# Editing an antibody Fv against a Prevotella DUF3127 protein

The target is a DUF3127 domain-containing protein from an unclassified Prevotella.

Target sequence: MDNLKVKKIMPLQTGVSERGEWKSREVILEEIDERIQYPNQYLVRFTADRVNLVDSIKEGDTVSCHWSSRVREYRTKDGREMAAQELNGWGVKKENV

Starting Fv: VH: EVQLQQSGPELVKPGASVKMSCKASGYDFIKSYMHWVKQKPGQGLEWIGYILPGPDNTKYNEKFKGKATLTSDKSSSTAYMELSSLTSEDSAVYYCARESYLDYWGQGTLVTVSA VL: DIVMTQSPATLSVTPGDRVSLSCRASQSIRTDLHWYRQKSHESPRLLIKYASILESGIPSRFSGSGSGSDFTLSINSVEPEDVGVYYCQNSFTSTLTFGSGTKLEIK

This is the structural model for those sequences.
């Protein structure tokens, strides 16, 4: 998706799981359309070595971003069925506008 | 089955340029890093840079800025590296390799720069 | 750039020996460390990714350990086919760096 404003770059998150150490970084992107009062926003998550792509952008930049869109289904501790939309980023690049 | 097929050996004169290819198959080319690695005869491995073909992101080792140019053709799933202003220091085998943990490697392209 | 230091430079062993190859990073790289074997006149082959994860198709005699700045590749019983140069490589940043290699020889 092209022509997105970098609204916020979330802090780097790290941790340890049964599969070893992990890292992720989330970016809030917003569509740029002056005719729309409430432009669409996207929370895009970069993991592992993809986290390093976020170093090439900053808040306020106009970017193109590439993600795989997935739905993660899960159950809460009290047994409710839930689903979360996940945008797994695999590319991001500052645009020359 | 992931395969990286590189172009054949090159014998070139000093000051010329050479462009080599790395054709990928068996995986999603546009979403994966393609790295390039130099190995001079009898020496170790030196990272040149990468391309991420989908967004066309590139990054170069400072030593190779101005020497190497990385491009790709998404329709043919082929990554390219061009080396310019060749000298004897550029005589090496050049590998393409996939992802940052380099799980698949091409067979290498031998470049020989000879007067 | 993160400097990767491998030791020893050369290791001569008898088939069946247990061996350990060392790799040290100039700063913490967590577990973003990968190991390769390069046989004569061949491309490098990934053995271990992320310090300890055995790549599919690699014999179980190979194992990796460590995190932070000190890493070890172990071969619990060396076979003649294991002759070659072993490289470690970091991917902690977008700039990849390799160690200088350890040459494994059979006596």
């Amino acid at each position: 998706m092209d022509n997105l404003k970098v609204k916020k770059i979330m802090p780097l998150q790290t941790g340890v799981s049964e599969r070893g150490e992990w890292k992720s970084r989330e970016v809030i992107l917003e569509e740029i359309d002056e005719r729309i009062q409430y432009p669409n926003q996207y929370l895009v998550r970069f993991t592992a070595d993809r986290v390093n792509l976020v170093d090439s952008i900053k808040e306020g930049d106009t970017v193109s971003c590439h993600w795989s869109s997935r739905v993660r289904e899960y159950r809460t501790k009290d047994g409710r069925e839930m689903a979360a939309q996940e945008l797994n980023g695999w590319g991001v690049k500052k645009e020359n506008v | 089955e992931v395969q990286l097929q590189q172009s054949g050996p090159e014998l070139v004169k000093p000051g010329a340029s050479v462009k080599m290819s790395c054709k990928a198959s068996g995986y999603d080319f546009i979403k994966s890093y393609m790295h390039w690695v130099k190995q001079k005869p009898g020496q170790g491995l030196e990272w040149i840079g990468y391309i991420l073909p989908g967004p066309d992101n590139t990054k170069y080792n400072e030593k190779f800025k101005g020497k190497a140019t990385l491009t790709s053709d998404k329709s043919s799933s082929t990554a390219y590296m061009e080396l310019s202003s060749l000298t004897s220091e550029d005589s090496a085998v050049y590998y393409c390799a996939r992802e940052s943990y380099l799980d698949y490697w091409g067979q290498g392209t031998l470049v020989t720069v000879s007067a | 750039d993160i400097v990767m230091t491998q030791s020893p430079a050369t290791l001569s062993v008898t088939p069946g020996d247990r061996v350990s190859l060392s790799c040290r990073a100039s700063q913490s790289i967590r577990t973003d460390l990968h190991w390769y074997r390069q046989k004569s006149h061949e491309s490098p082959r990934l053995l271990i990714k992320y310090a300890s994860i055995l790549e599919s198709g690699i014999p179980s005699r190979f194992s990796g350990s460590g995190s932070g700045s000190d890493f070890t590749l172990s071969i619990n019983s060396v076979e003649p086919e294991d002759v070659g140069v072993y490289y470690c490589q970091n991917s902690f940043t977008s700039t990849l760096t390799f160690g200088s290699g350890t040459k494994l020889e059979i006596k």

Numbering runs sequentially along each chain, without an antibody scheme. Binder residues are labelled VH or VL.

The site combines a helical stretch of the target, bearing D49, R50, N52 and L53, with nearby strands. At the start, VH covers target D49, R50, L53, S68 and the strand from W90 to K93, while VL meets target T14, E21, K23 and N52. All structures and binding effects here are computed, and would need experiments to confirm them.

Each trial modifies the parent sequence, meaning the best design so far, and is compared with it.

## Trial 1: VH S32D

VH S32, in CDR-H1, only grazes target R50. Checked in silico, aspartate here looks like a downgrade, and the edit is dropped. The variant cannot be placed reliably on the target, so contacts offer no explanation. A nearby opposite charge does not guarantee a useful salt bridge.

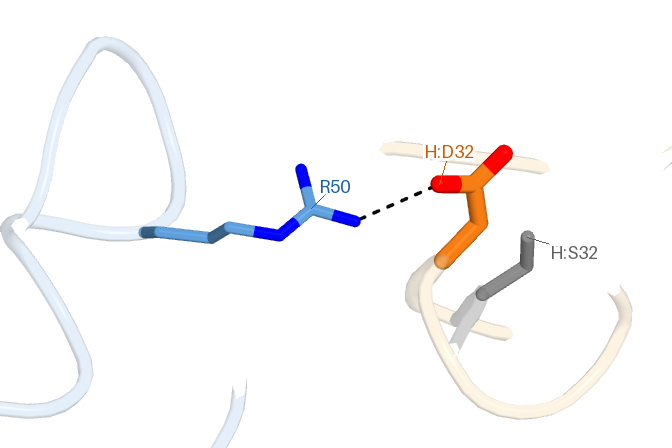
VH S32D beside target R50, with the old side chain gray, the new one orange and target residues blue. Each close-up shows one of several predicted models, with close polar atoms joined by dashes; the text counts only contacts that most of the models share.

## Trial 2: VH K31W

VH K31, in CDR-H1, hydrogen-bonds to target S68, rests against target W90 and bonds to target R50 through its backbone. With tryptophan, predicted affinity falls relative to the parent sequence, so lysine stays. No dependable complex emerges. The rigid ring may fit poorly where a flexible chain with a polar tip can reach.

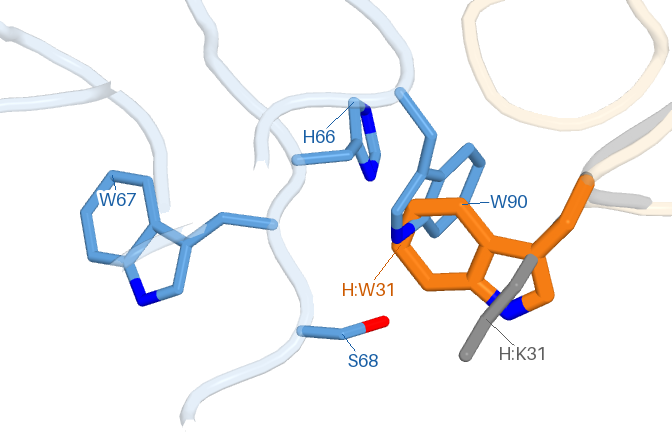
VH K31W laid onto the parent's pose, with target H66, W67, S68 and W90.

## Trial 3: VH P55A

VH P55, in CDR-H2, lies against target W90 and G91. Modelled binding after the change to alanine is better than the parent's, and the edit is carried forward.

Alanine contacts target H66 and G91. Elsewhere, the backbones of VH S100 and VL S91 gain hydrogen bonds to target D49 and N52 respectively, while VL R30 loses its packing with target E21. Removing the proline ring may let the Fv settle differently.

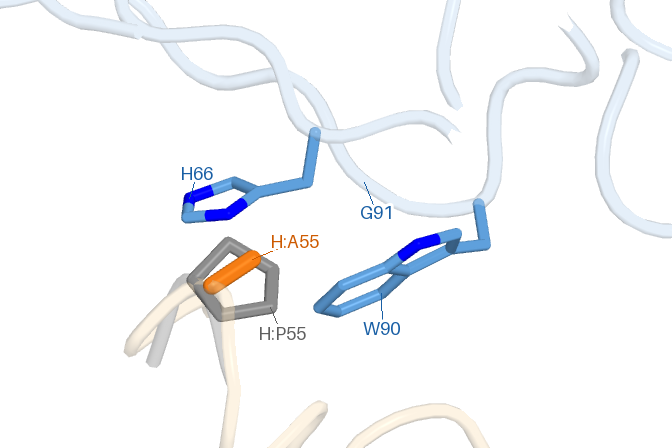
VH P55A with target H66, W90 and G91.

## Trial 4: VL S94N

VL S94, in CDR-L3, now makes only marginal contact with target N52. Per the model, asparagine probably lowers affinity, and it is not kept. It fits more closely against target N52, but VL R30 loses contact with target T14. The added local contact may come at the expense of how VL sits overall.

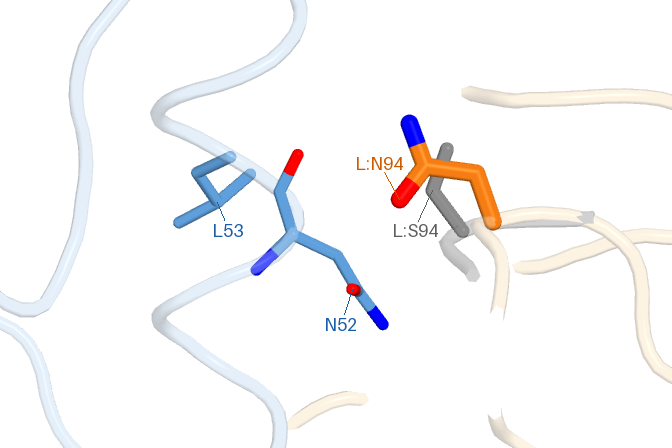
VL S94N with target N52 and L53.

## Trial 5: VH Y33F

VH Y33, in CDR-H1, leans on target D49, R50 and L53 and hydrogen-bonds to the backbone of that D49. Computationally, phenylalanine looks like an upgrade, and it joins the parent sequence.

The ring keeps target R50 and L53 but gives up D49. A buried hydroxyl must repay the cost of leaving water, and this one may not have done so.

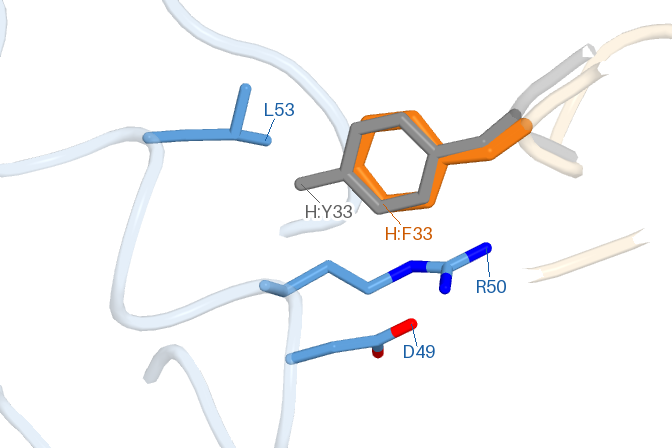
VH Y33F with target D49, R50 and L53.

## Trial 6: VL T31N

VL T31, in CDR-L1, touches target E21 and hydrogen-bonds to it. The asparagine variant's predicted affinity roughly matches that of the parent sequence, which stays unchanged. Asparagine keeps the contact without the bond, suggesting that the bond contributes little.

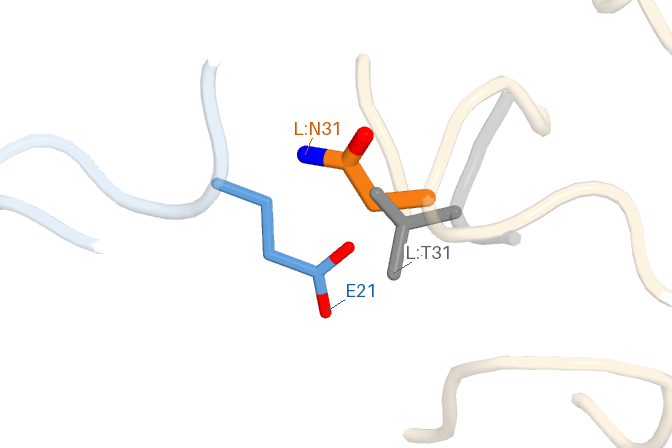
VL T31N beside target E21.

## Trial 7: VL F92K

VL F92, in CDR-L3, brushes target K23 and N52. Computed binding with lysine is on par with the parent's, so phenylalanine remains. The new residue hydrogen-bonds to target N52 through its backbone, an interaction that needs no particular side chain.

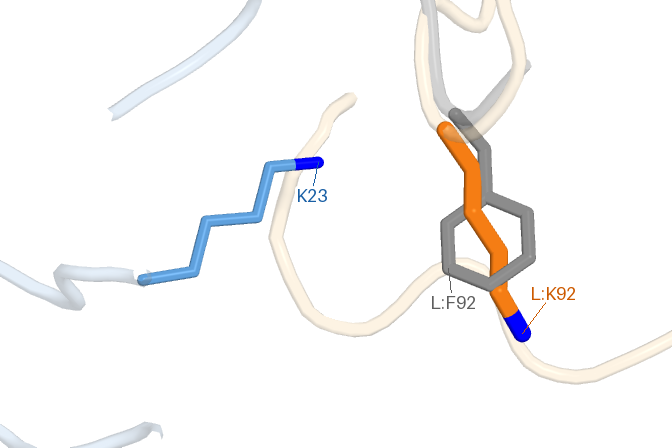
VL F92K beside target K23.

## Trial 8: VL F92W

The same VL F92, at the fringe of target K23 and N52, now becomes tryptophan. The model suggests little change in affinity, and the parent stands. Tryptophan lies against target K23, and its backbone bonds to target K23 and N52. Since both a charge and a larger ring are neutral here, the side chain probably matters little.

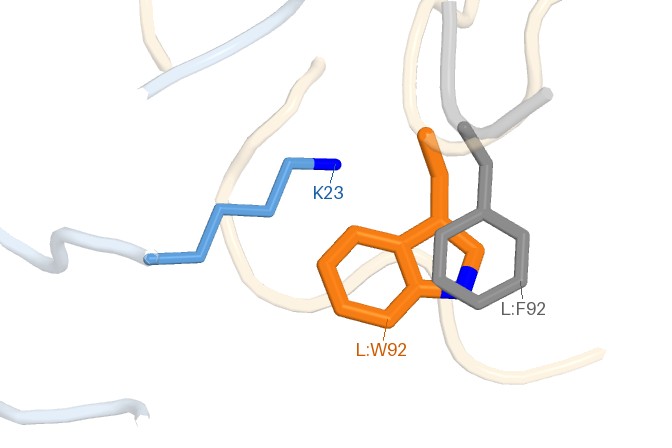
VL F92W beside target K23.

## Trial 9: VH L52S

VH L52, in CDR-H2, makes a hydrophobic contact with target L53. In silico, serine looks like a major downgrade and is discarded. No trustworthy pose is available, but a small polar group would plausibly leave this nonpolar patch uncovered.

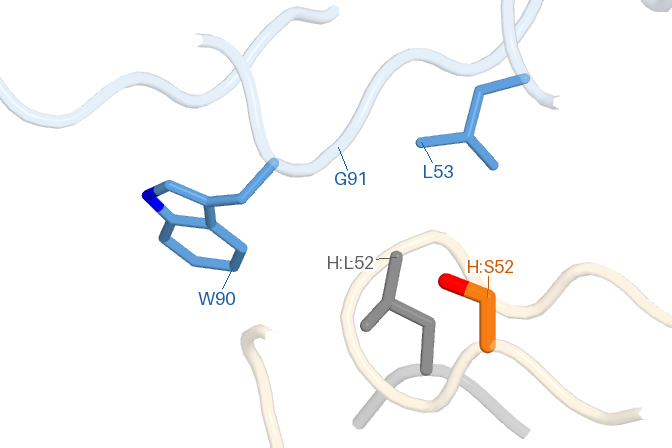
VH L52S with target L53, W90 and G91.

## Trial 10: VH A55S + VH S100Y + VL S94D

VH A55 now skims target H66, W90, G91 and K93. VH S100, in CDR-H3, touches and hydrogen-bonds to target D49, and VL S94 grazes target N52. With all three edited, predicted affinity drops far below the parent's, and none is kept.

The variant has no reliable placement. Tyrosine might crowd target D49, or the new aspartate might be poorly accommodated, but the trial cannot single out a cause.

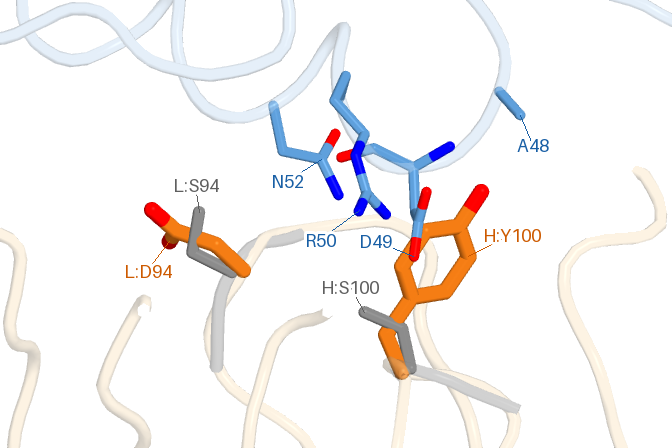
VH S100Y + VL S94D laid onto the parent's pose, with target A48, D49, R50 and N52.

## Trial 11: VH L52I

VH L52, which contacts target L53, becomes its isomer isoleucine. Modelled binding is better than that of the parent sequence, and the edit is adopted.

Isoleucine reaches target W90 as well as L53. VH A55 settles against target H66, and VL Y50 gains a hydrogen bond to target D49 as VH S100 loses its own. Branching closer to the backbone seems to fit this patch better while preserving hydrophobic character.

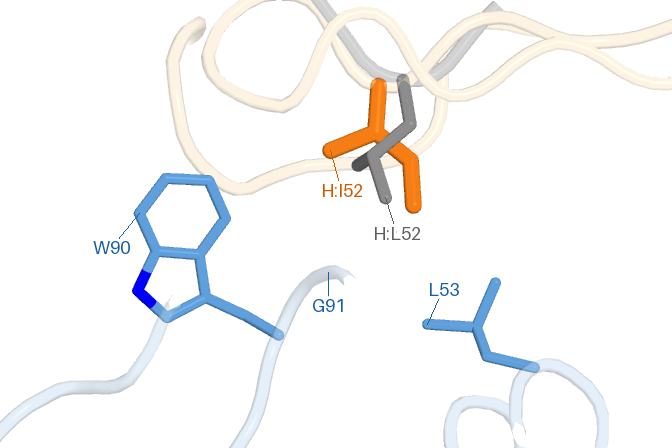
VH L52I with target L53, W90 and G91.

## Trial 12: VH N57L

VH N57, in CDR-H2, hydrogen-bonds to the backbone of target V92. According to the model, leucine probably boosts affinity, and it enters the parent sequence.

Leucine trades that bond for contact with target K93, and the VH A55 backbone gains a hydrogen bond to the same lysine. Lysine has a long hydrocarbon stem, which may make it a good partner for a nonpolar side chain.

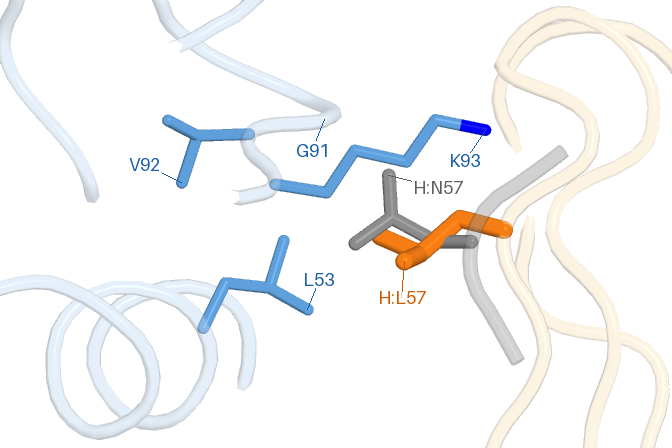
VH N57L with target L53, G91, V92 and K93.

## Trial 13: VL S91T

VL S91, in CDR-L3, hydrogen-bonds to target D49 and, through its backbone, to target N52. Checked computationally, threonine looks like a wash, so serine stays. Threonine keeps the backbone bond but loses the one to target D49, and the VL F92 backbone releases target N52. Neither lost bond appears essential.

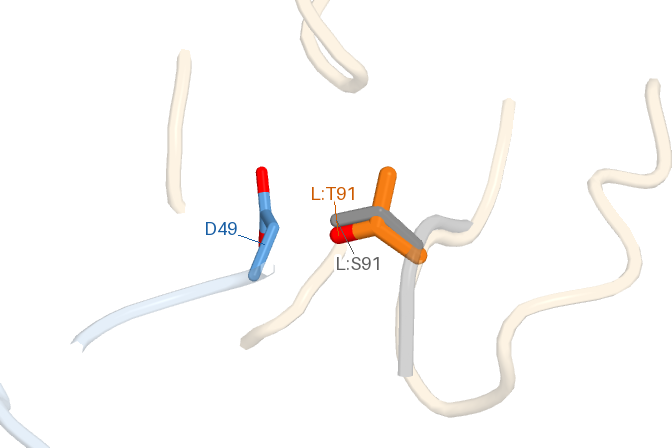
VL S91T beside target D49.

## Trial 14: VH I52F

VH I52 sits against target L53 and W90. The phenylalanine variant's computed affinity is far below the parent's, and isoleucine is retained. The pose is uncertain, but the ring may be too large or too flat. Together with the serine and leucine results, this suggests that both hydrophobicity and shape matter here.

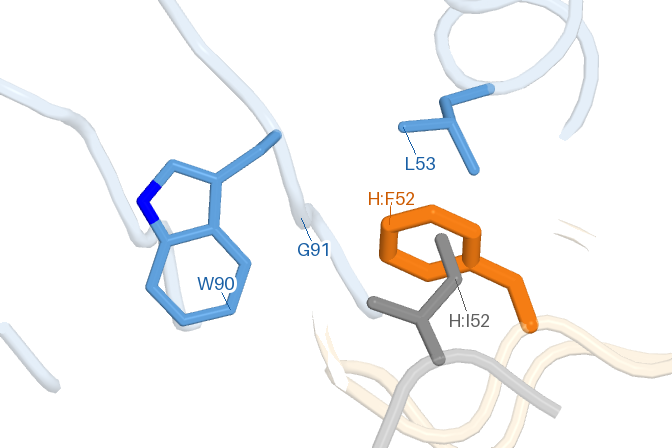
VH I52F with target L53, W90 and G91.

## Trial 15: VL S91G

VL S91, bonded to target D49 and N52, now loses its side chain. Predicted binding is worse than the parent's, and the edit is set aside.

Glycine retains only a faint contact with target N52. VH F33 and VH S100 gain interactions with target D49, but the acidic VH E99 also comes close to it. Since threonine is tolerated without bonding to target D49, a looser loop or this charge repulsion is a likelier cause than the loss of that bond.

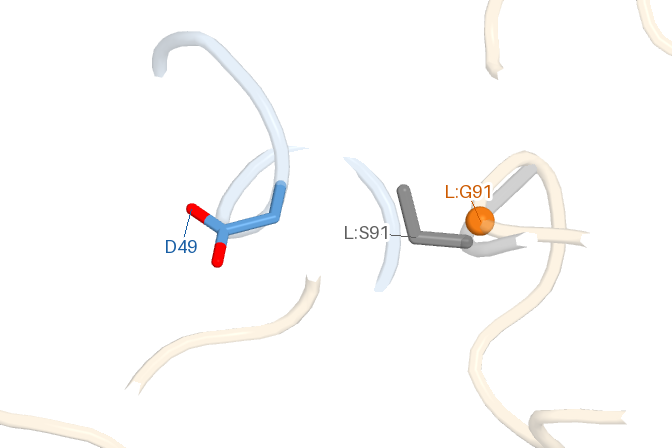
VL S91G beside target D49.

## Trial 16: VH S32H + VL T31N + VL S94G

VH S32 and VL S94 lightly touch target R50 and N52 respectively, while VL T31 contacts and hydrogen-bonds to target E21. Per the model, the combination probably raises affinity, and all three edits are carried forward.

VH H32 and VL G94 remain peripheral, while VL N31 rests on target E21 and bonds to its backbone. VL R30 gains a hydrogen bond to the target W22 backbone, and framework residue VL S67 gains one to target E21. VH K31 is no longer near the like-charged target R70, though VL S91 loses its backbone bond to target N52.

A better fit along the target's E21 strand may explain the gain. No single edit can take the credit, and VL T31N alone is neutral in an earlier parent.

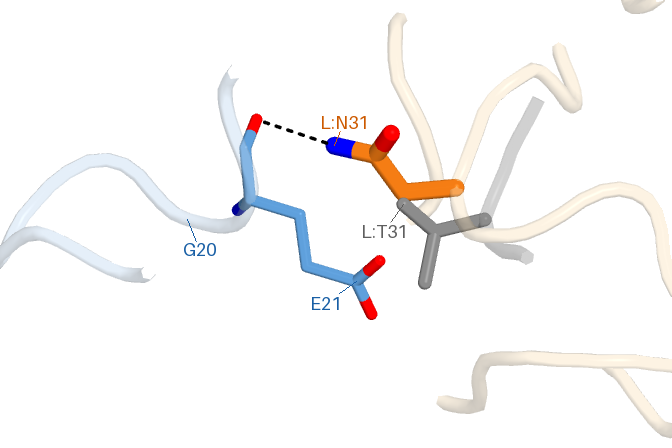
VL T31N with target G20 and E21.

## Trial 17: VL D32R

VL D32, in CDR-L1, forms a salt bridge with target K23 but also lies near the acidic target D49. In silico, reversing its charge looks like a severe downgrade, so aspartate stays.

Arginine pairs with target D49 and now faces the positive target K23. VL R30 and VL S67 lose their hydrogen bonds to target W22 and E21, and VL Y50 loses its packing with target D49. The new salt bridge apparently cannot compensate for the old one and the surrounding contacts.

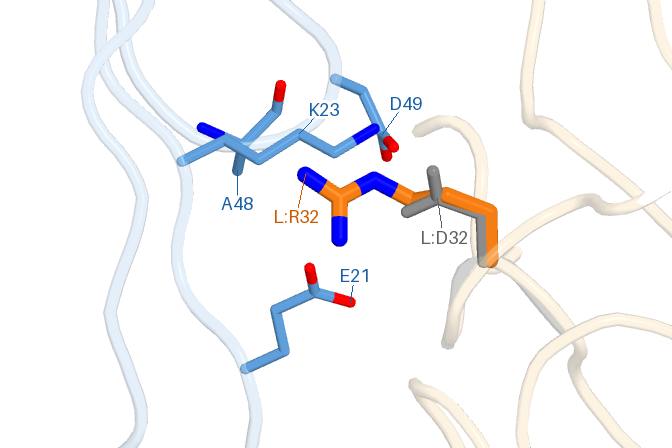
VL D32R with target E21, K23, A48 and D49.

## Trial 18: VH K31S

VH K31 still engages target R50, S68 and W90. With serine, predicted affinity decreases relative to the parent sequence, and lysine is kept.

Serine preserves the backbone bond to target R50 and the contact with target W90, but not the bond to target S68. VL R30 also loses its bond to target W22. Given the tryptophan result, this position probably needs length together with flexibility and a polar tip.

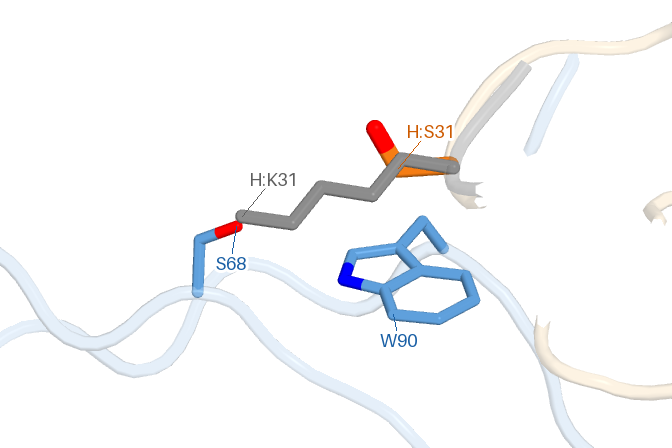
VH K31S with target S68 and W90.

## The final design

The best design overall comes from trial 16 and carries VH S32H + Y33F + L52I + P55A + N57L and VL T31N + S94G. It is predicted to bind far better than the starting Fv, and its interface is modelled with confidence.

Final Fv: VH: EVQLQQSGPELVKPGASVKMSCKASGYDFIKHFMHWVKQKPGQGLEWIGYIIPGADLTKYNEKFKGKATLTSDKSSSTAYMELSSLTSEDSAVYYCARESYLDYWGQGTLVTVSA VL: DIVMTQSPATLSVTPGDRVSLSCRASQSIRNDLHWYRQKSHESPRLLIKYASILESGIPSRFSGSGSGSDFTLSINSVEPEDVGVYYCQNSFTGTLTFGSGTKLEIK

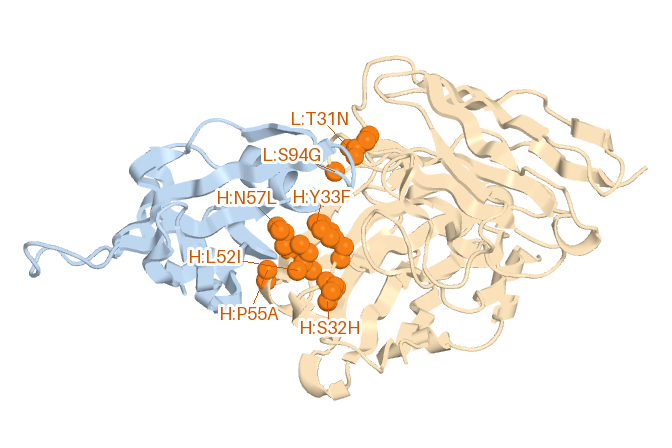
The final complex, with the target pale blue, the binder pale orange and side chains that differ from the start as orange spheres.

## What this target wants from a binder

The predictions favor well-fitted nonpolar side chains on VH: phenylalanine at VH 33 against target R50 and L53, isoleucine at VH 52 against target L53 and W90, and leucine at VH 57 along target K93. They also prefer alanine to proline at VH 55, and lysine at VH 31, where it reaches target S68.

Around this patch, the favored design pairs opposite charges: VL D32 with target K23, VL R30 with target E21 and VH E99 with target R50. Only the first pair is tested by an edit. A small hydroxyl-bearing residue suits VL 91, while VL 92 tolerates quite different side chains. VH H32, VL N31 and VL G94 are supported only as a set.

The predictions argue against serine or phenylalanine at VH 52, tryptophan or serine at VH 31, aspartate at VH 32, arginine at VL 32, glycine at VL 91, asparagine at VL 94, and the combination VH A55S + VH S100Y + VL S94D. Overall, they favor a close hydrophobic fit and an intact salt bridge to target K23 over keeping every hydrogen bond.